The site on thermostable hemolysin from Xanthomonadales poses a mixed chemical problem. A small nonpolar patch, A93, P94 and V97, lies among charges of both signs: acidic E88, D92, E96, E100 and D110, and basic R108, R109 and R174. Beside it runs a glycine-rich loop, G80 to P84, which offers little side chain to hold. A binder must cover the greasy patch without burying polar groups badly, and must place its own charges with care.

The binder is a nanobody, a single antibody domain that makes contact through its CDR loops and part of its framework. No binding has been measured: the structures and the effects described here are all computed by a structure prediction model. Residues are numbered sequentially along each chain.

Target sequence: MDGDGFGFHENCAVMARRPADAPMLLEIAAGHPRRAEVEGFIAERYREAYNAQVTEFMPTLFAMLSPLGDVISAAGLRRGGEGPLFVEHYLDAPAEVVLEQYFGPPVRRDRIAEIGHLSGLGHGTGRRLFPLLACWLQDHDIDWALFAATGALRQMFERMDVRPRSLAPARKERLGLAARAWGSYYDTDPWVVGGPLRLGKPLLERAP

Starting binder sequence: EVQLVESGGGLVQAGGSLRLSCVASGITVSDNNLAWYRQPPGNERDWVATIWKGKPFYADSVKGRFTVSRDNAKNTLYLQMNSLEPEDTATYYCWDYETNIWGQGTLVTVSS

In silico complex, binder last:
């Protein structure tokens, strides 16, 4: 139980100094010129994977760009202090209570972010996306992350040696008729996963 | 228009009791998830208690002393505060999870 969370070996300072040809994480607010493009990328990926209809988007989106500027991966974010979290449909208590139950310390809701709209994670792209997201969250006063994770995504975290806690199954029955918009998504055995951001000491001091 | 209006604050001796009320309009208390927060002087707002899908939840610092409840006929959220301590001195707010609307607050002062 101790040590579970979103731990990454590289720190944010090392990642910020990477060469210019490294993948770039672009923050896409609602008024951003590329907002519609990123929304379309997300919607098409969910339609292709699940026959799902994603028509509502989180306040903040992220796009990871190839060196040629193409969107290759995307995510969305909403803050717990700004209203309900979508994954709370699957929970029997608010996120701050559930996280405290699993991890012990009191959790401030305004330090929680829900991550969603995860798309374009194959071919090693997810391994690059998640450390960048974790750095962004740390820089923006977020201590806790949670989201619904498919079985495939949970396996990817295991291969990365990242151990978020599985908090509750994401049962389609919790959404009632609204679950129809998600197509086959629930066939992926999704779970609400969550934990603290565990960005540790700089790895440069440890690399001999 | 959603409004939340707290009342019932005041000065009370340590060990005493108060009951706070939060009267809602524009939402239905029985349909919404609601919380009590408090802001001690010079500090940030701290979570106190929540009714979520009809079930109560409490911060450790108030468990056993505070009770959150609601009266659906009066569209009102309550906080019963017993065994008050000087550390409970704060402005108390109600908050609606769905609309992200806060009340104006009611001041509670616990004297030693």
């Amino acid at each position: 139980m101790d040590g579970d969370g979103f731990g990454f070996h590289e720190n944010c300072a090392v990642m910020a100094r990477r060469p210019a040809d490294a993948p770039m994480l672009l923050e896409i607010a609602a008024g951003h010129p590329r907002r519609a493009e990123v929304e379309g990328f997300i919607a098409e990926r969910y339609r292709e994977a699940y026959n799902a209809q994603v028509t509502e988007f989180m306040p903040t989106l992220f796009a990871m760009l190839s060196p040629l500027g193409d969107v290759i991966s995307a995510a969305g974010l909403r803050r717990g202090g700004e209203g309900p979290l979508f994954v709370e449909h699957y929970l029997d208590a608010p996120a701050e209570v559930v996280l405290e139950q699993y991890f012990g310390p009191p959790v401030r809701r305004d330090r929680i972010a829900e991550i969603g709209h995860l798309s374009g994670l194959g071919h090693g792209t997810g391994r690059r996306l998640f450390p960048l997201l974790a750095c962004w969250l740390q820089d923006h006063d977020i201590d806790w992350a949670l989201f619904a994770a498919t079985g495939a995504l949970r396996q990817m975290f295991e291969r990365m040696d990242v151990r978020p806690r599985s908090l509750a199954p994401a049962r389609k029955e919790r959404l009632g008729l609204a679950a129809r918009a998600w197509g086959s998504y629930y066939d992926t055995d999704p779970w609400v996963v969550g934990g603290p951001l565990r960005l540790g000491k700089p790895l440069l001091e440890r690399a001999p | 228009e959603v409004q939340l209006v707290e009342s019932g604050g005041g000065l009370v001796q340590a060990g005493g009791s108060l009951r706070l009320s939060c009267v809602a309009s524009g939402i239905t208390v029985s349909d919404n998830n609601l919380a009590w927060y408090r802001q001690p002087p010079g500090n940030e707002r701290d979570w106190v208690a929540t009714i979520w899908k009809g079930k109560p939840f409490y911060a450790d610092s108030v468990k056993g002393r505070f009770t959150v409840s609601r009266d659906n006929a009066k569209n009102t959220l309550y906080l019963q505060m017993n065994s008050l301590e000087p550390e409970d001195t704060a402005t108390y707010y109600c908050w609606d999870y769905e609309t992200n609307i806060w009340g104006q607050g009611t001041l509670v002062t616990v004297s030693s």

In the starting model, binder residues W52 and F57 (both CDR2) cover the nonpolar patch, Y97 and W95 (both CDR3) reach R109, and framework residue E44 forms a salt bridge with target R108. This is the first incumbent.

## S30G with K53R

When introduced into this binder, S30G and K53R together are predicted to improve binding to the target. Position 30, in CDR1, has no steady target contact before or after. Position 53, in CDR2, is more telling: the K53 side chain hydrogen-bonds to the backbone of L91, while R53 does so to the backbones of both E88 and L91. Arginine has more hydrogen-bonding groups than lysine, which may be why it suits this stretch, even with the like charge of R174 close by. Both mutations carry forward.

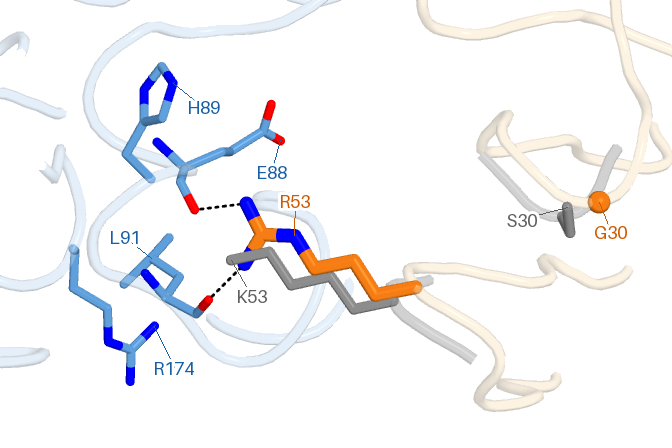
K53R and S30G, with the old side chains in gray, the new ones in orange and target residues E88, H89, L91 and R174 in blue. Dashes in these pictures mark polar contacts in a single prediction; some don't hold up in repeat predictions, and the text doesn't count them.

## W52Y with R53E

A change is made to the binder: W52Y and R53E, neighbors in CDR2. The predicted outcome for binding is a large decline. In the incumbent, W52 packs against E88, A93 and P94, and R53 holds the backbones of E88 and L91. In the variant, the model settles on no dependable placement, so no new contacts can be read. E53 does bring a negative charge towards acidic E88, a likely source of repulsion, but the two mutations cannot be separated. The incumbent stays.

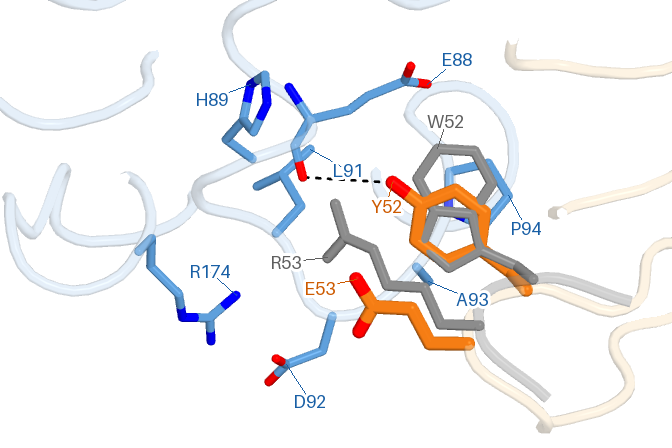
W52Y and R53E beside target residues E88, H89, L91, D92, A93, P94 and R174.

## R53Y with Y97F

Benchmarked against the incumbent, the R53Y and Y97F variant is predicted to rank far lower for binding. R53 supplies the two hydrogen bonds to the target backbone; Y97, in CDR3, packs on P94 and R109 and hydrogen-bonds to E96. The modelled binding mode becomes unreliable. Y53 lacks arginine's charge and most of its hydrogen-bonding capacity, which may contribute. F97 keeps the ring but loses the hydroxyl, and its share of the decline is unknown. Neither mutation is kept.

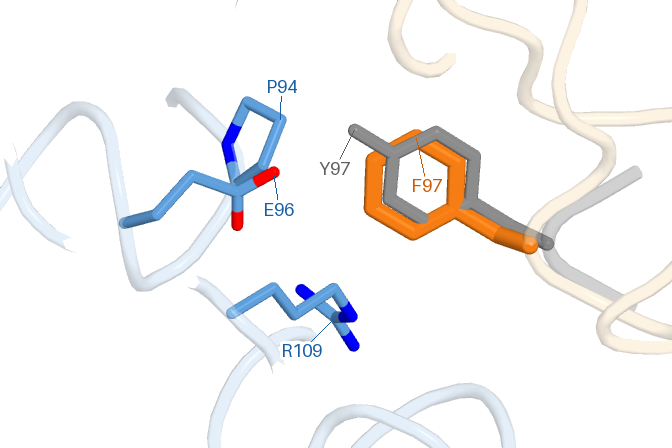
Y97F beside target residues P94, E96 and R109.

## W52Y with Y97N

When introduced into this binder, W52Y and Y97N are predicted to impair binding to the target severely. They alter two residues that both lean on P94, W52 from CDR2 and Y97 from CDR3. Again the prediction offers no trustworthy pose. Asparagine is small and polar, so it probably gives P94 a poorer partner than an aromatic ring does. Since W52Y is also present, the blame remains shared, and the incumbent is unchanged.

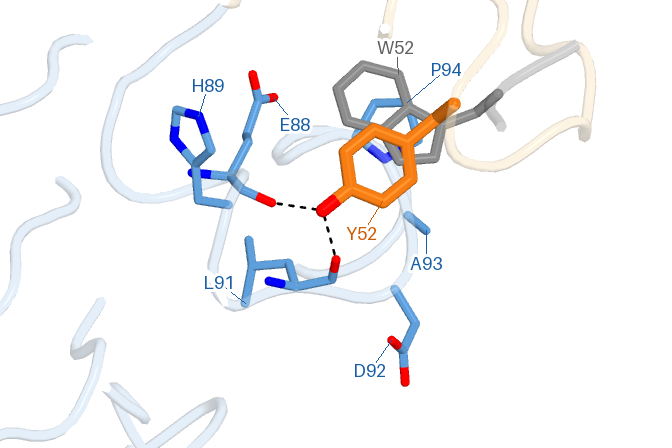
W52Y beside target residues E88, H89, L91, D92, A93 and P94.

## R53K with F57Y

A change is made to the binder: R53K and F57Y, both in CDR2. The predicted outcome for binding is a large decline. Here the new contacts are visible. K53 loses the hydrogen bonds to E88 and L91 and keeps only its proximity to R174. Y57 still packs on A93, P94 and V97, as F57 does, and even adds a hydrogen bond to the backbone of D92. The lost bonds at 53 may matter, but the contacts do not explain so large a drop. Neither mutation is adopted.

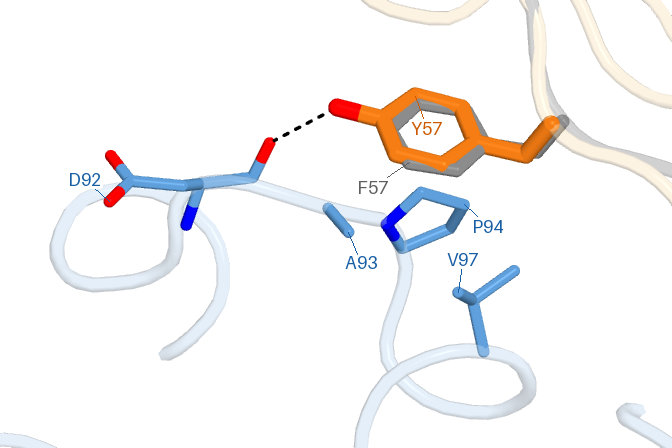
F57Y beside target residues D92, A93, P94 and V97.

## W52Y with Y97I

Benchmarked against the incumbent, the W52Y and Y97I variant is predicted to rank far lower for binding. W52 gives up its place over E88, A93 and P94, and Y97 its packing on P94 and R109 and its bond to E96. What replaces them is unclear, because the predicted pose is not reliable. W52Y has now appeared with three different partners, each time with a large predicted loss. Its polar hydroxyl, facing a largely nonpolar patch, is a reasonable suspect, though never tested alone. The incumbent holds.

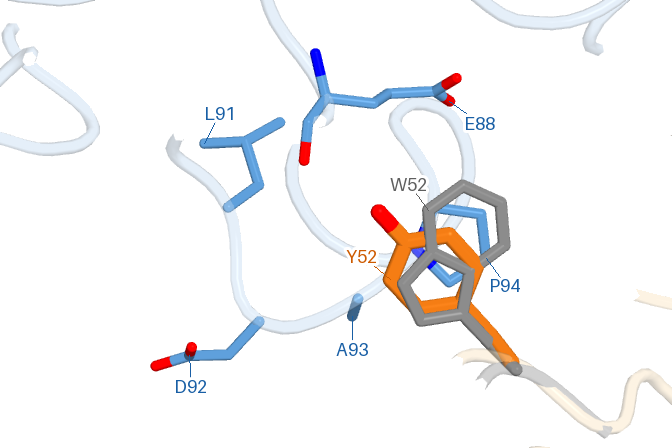
W52Y, with the variant laid onto the earlier design's pose, beside target residues E88, L91, D92, A93 and P94.

## T50I with W95F

When introduced into this binder, T50I and W95F are predicted to have about no effect on binding to the target. T50, in CDR2, makes only marginal contact with P94, whereas nonpolar I50 packs against it. In CDR3, W95 packs on R109, and the smaller F95 has no steady contact. Elsewhere, Y37 and W47 gain contacts with E96 and E100, while F57 loses P94. These gains and losses may roughly cancel. The incumbent stays, with T50 and W95 in place.

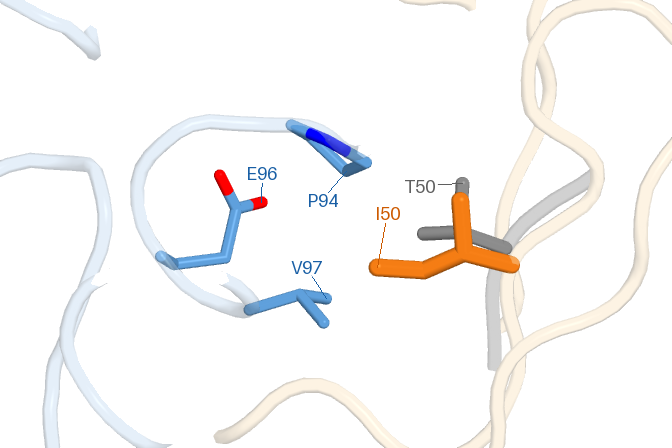
T50I beside target residues P94, E96 and V97.

## Y97V with E98D

A change is made to the binder: Y97V and E98D, adjacent in CDR3. The predicted outcome for binding is an improvement. Y97 gives up P94, R109 and the hydrogen bond to E96; V97 packs on G83 and P84 in the glycine-rich loop instead. A compact nonpolar side chain plausibly suits that surface. Position 98 keeps its negative charge and only grazes P84 in either form. W95 also gains packing on G81. The pair is not separated, and both mutations carry forward.

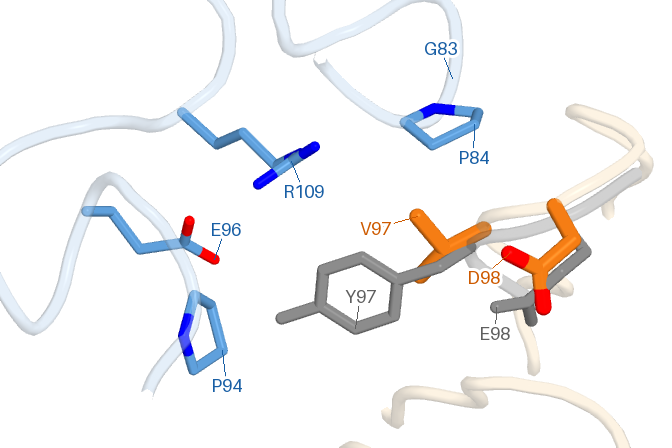
Y97V and E98D beside target residues G83, P84, P94, E96 and R109.

## F57Y with D98L

Benchmarked against the incumbent, the F57Y and D98L variant is predicted to rank far lower for binding. F57 covers A93, P94 and V97, the heart of the nonpolar patch, while D98 has only slight contact with P84. The variant yields no firm pose. Tyrosine's hydroxyl may be unwelcome against the patch, but D98L also removes a negative charge, so the cause stays open. F57 and D98 remain.

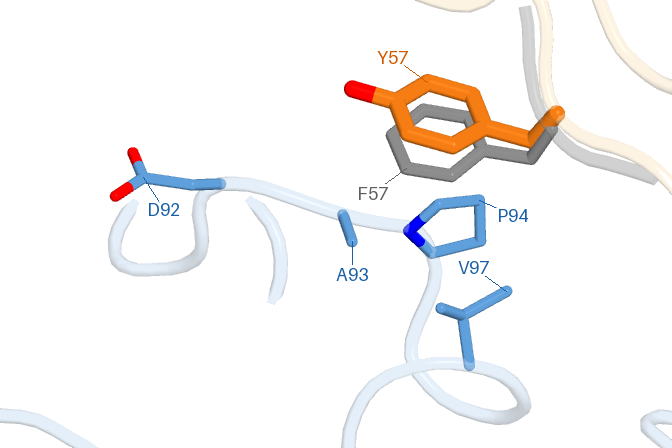
F57Y, with the variant laid onto the earlier design's pose, beside target residues D92, A93, P94 and V97.

## F57W with D98N

When introduced into this binder, F57W and D98N are predicted to impair binding to the target severely. F57 sits in CDR2 against A93, P94 and V97; its replacement is still aromatic but larger. D98N removes the charge from a CDR3 residue that hardly meets the target. The model finds no convincing arrangement for the variant. Tryptophan may be too bulky for the space F57 fills, although D98N could also contribute. The incumbent is retained.

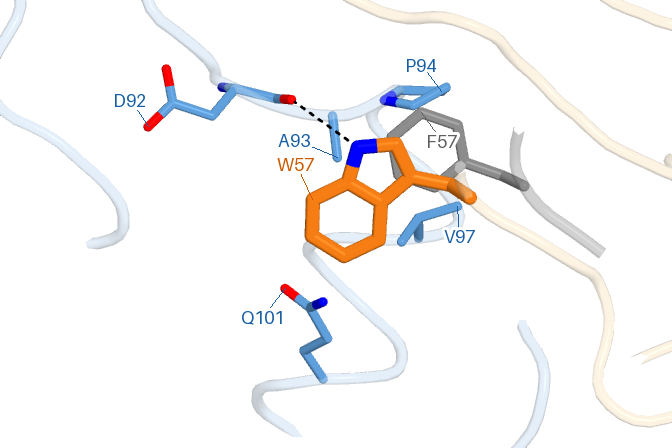
F57W beside target residues D92, A93, P94, V97 and Q101.

## F57Y with N100H

A change is made to the binder: F57Y and N100H. The predicted outcome for binding is a large decline. F57 packs on the A93, P94 and V97 patch. N100, in CDR3, packs on E82 and hydrogen-bonds to its backbone through its side chain. The variant's contacts cannot be trusted, so the fate of that bond is unknown. Histidine is larger than asparagine and may not fit the same spot, but F57Y is an equally open explanation. Neither mutation is kept.

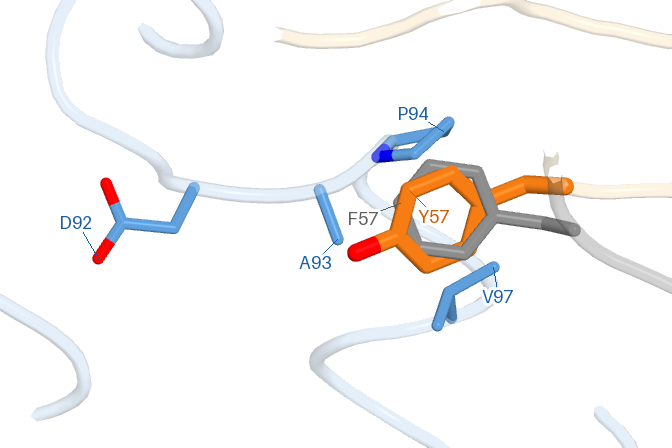
F57Y beside target residues D92, A93, P94 and V97.

## W52F with V97I

Benchmarked against the incumbent, the W52F and V97I variant is predicted to rank higher for binding. F52 packs on E88, D92, A93 and P94, just as W52 does, and I97 stays on G83 and P84, as V97 does. Around them, T50 now packs on P94, and R53 adds a hydrogen bond to the backbone of H89. Phenylalanine is wholly nonpolar, which plausibly suits A93 and P94. The separate contributions are unknown, and both mutations carry forward.

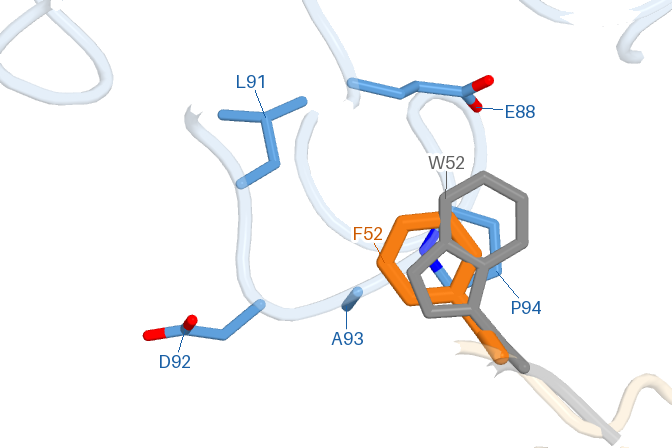
W52F beside target residues E88, L91, D92, A93 and P94.

## F57G with W95A

When introduced into this binder, F57G and W95A are predicted to impair binding to the target severely. F57 covers A93, P94 and V97, and W95 packs on G81 and R109. Glycine has no side chain and alanine only a methyl group, so the likely cost is lost packing surface at both sites. The prediction no longer gives a secure pose, and the incumbent stays.

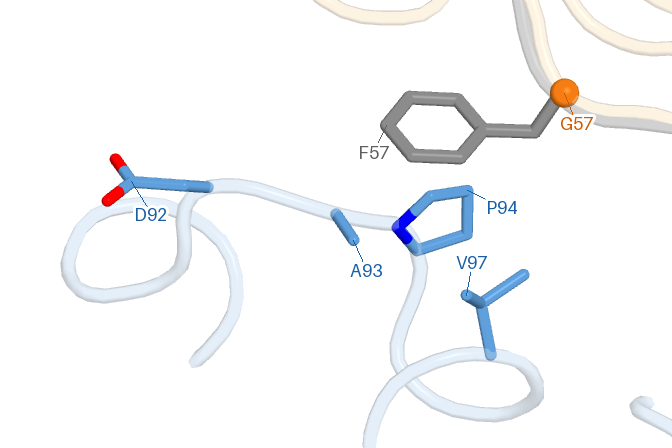
F57G, with the variant laid onto the earlier design's pose, beside target residues D92, A93, P94 and V97.

## F57W with W95T

A change is made to the binder: F57W and W95T. The predicted outcome for binding is a large decline. One mutation enlarges the ring over A93, P94 and V97; the other swaps the ring over G81 and R109 for a small, polar side chain. Threonine cannot offer an aromatic face to R109, a plausible loss. With the pose unresolved, the two effects cannot be told apart. F57 and W95 remain.

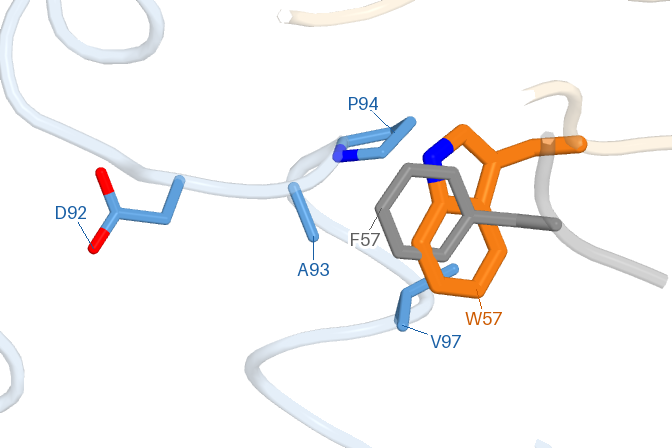
F57W beside target residues D92, A93, P94 and V97.

## I97Y with D98I

Benchmarked against the incumbent, the I97Y and D98I variant is predicted to rank far lower for binding. I97 packs on G83 and P84; Y97 keeps only P84. D98 goes from a slight contact with P84 to none as I98. The whole binder also shifts: W47 moves onto R109, while E44 loses its salt bridge with R108 and R45 its backbone hydrogen bond to the same residue. Losing that charge pairing is a likely part of the cost. Neither mutation is adopted.

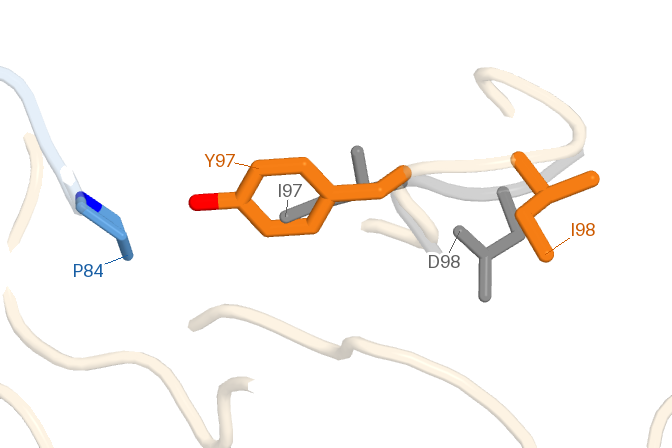
I97Y and D98I, with the old binder laid onto the new pose, beside target residue P84.

## F52Y with F57N

When introduced into this binder, F52Y and F57N are predicted to impair binding to the target severely. Both residues lie over the nonpolar patch: F52 on E88, D92, A93 and P94, F57 on A93, P94 and V97. F52Y adds only a hydroxyl, while F57N replaces a ring with a small polar group. Added polarity against this patch is the likely problem, though the unreliable pose hides the details. The incumbent stands.

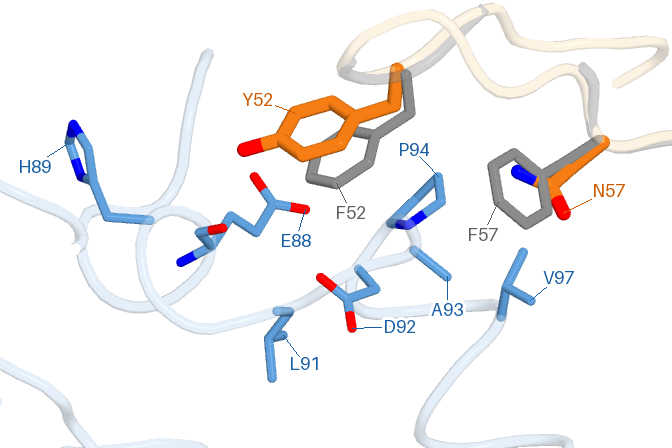
F52Y and F57N, with the variant laid onto the earlier design's pose, beside target residues E88, H89, L91, D92, A93, P94 and V97.

## The resulting design

The best design overall is the incumbent set by W52F with V97I. It differs from the starting binder by S30G, W52F, K53R, Y97I and E98D, and is predicted to bind far better.

Final binder sequence: EVQLVESGGGLVQAGGSLRLSCVASGITVGDNNLAWYRQPPGNERDWVATIFRGKPFYADSVKGRFTVSRDNAKNTLYLQMNSLEPEDTATYYCWDIDTNIWGQGTLVTVSS

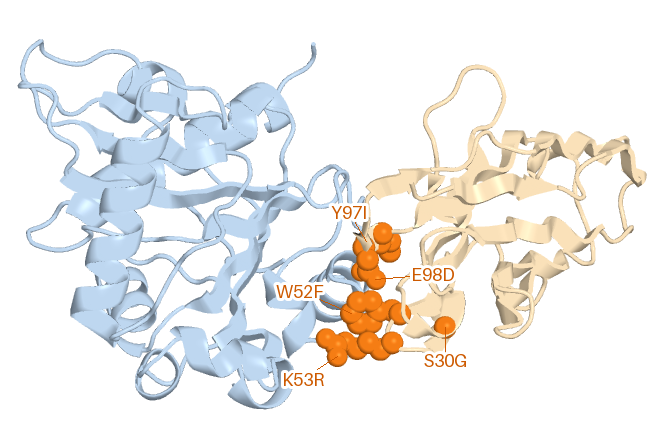
The whole final complex, with the target in pale blue, the binder in pale orange and the side chains that differ from the start as orange spheres.

## What this target wants from a binder

The predictions favor a nonpolar aromatic pair in CDR2 over A93, P94 and V97. At position 57, F is the choice to keep: Y, W, G and N all accompany large predicted losses. At position 52, W and F both serve, while Y never does. Each of these changes came with a partner, so the pattern is suggestive rather than proven.

Position 53 favors R, whose side chain reaches the backbones of E88, H89 and L91; E and Y there accompany large losses, and K makes fewer of these bonds. At position 97, a compact nonpolar V or I suits G83 and P84, at least with D at 98. Replacing that D with L, N or I is best avoided, although its direct contact is slight and its role unclear.

Position 95 favors an aromatic residue: W packs on G81 and R109, F appears tolerable alongside T50I, and A and T look poor, though both were tried only with changes at F57. N100 is worth keeping for its hydrogen bond to the backbone of E82. In the framework, E44 and D46 pair with R108; neither was varied, but opposite charge is sensible there. Above all, avoid polar groups over the nonpolar patch.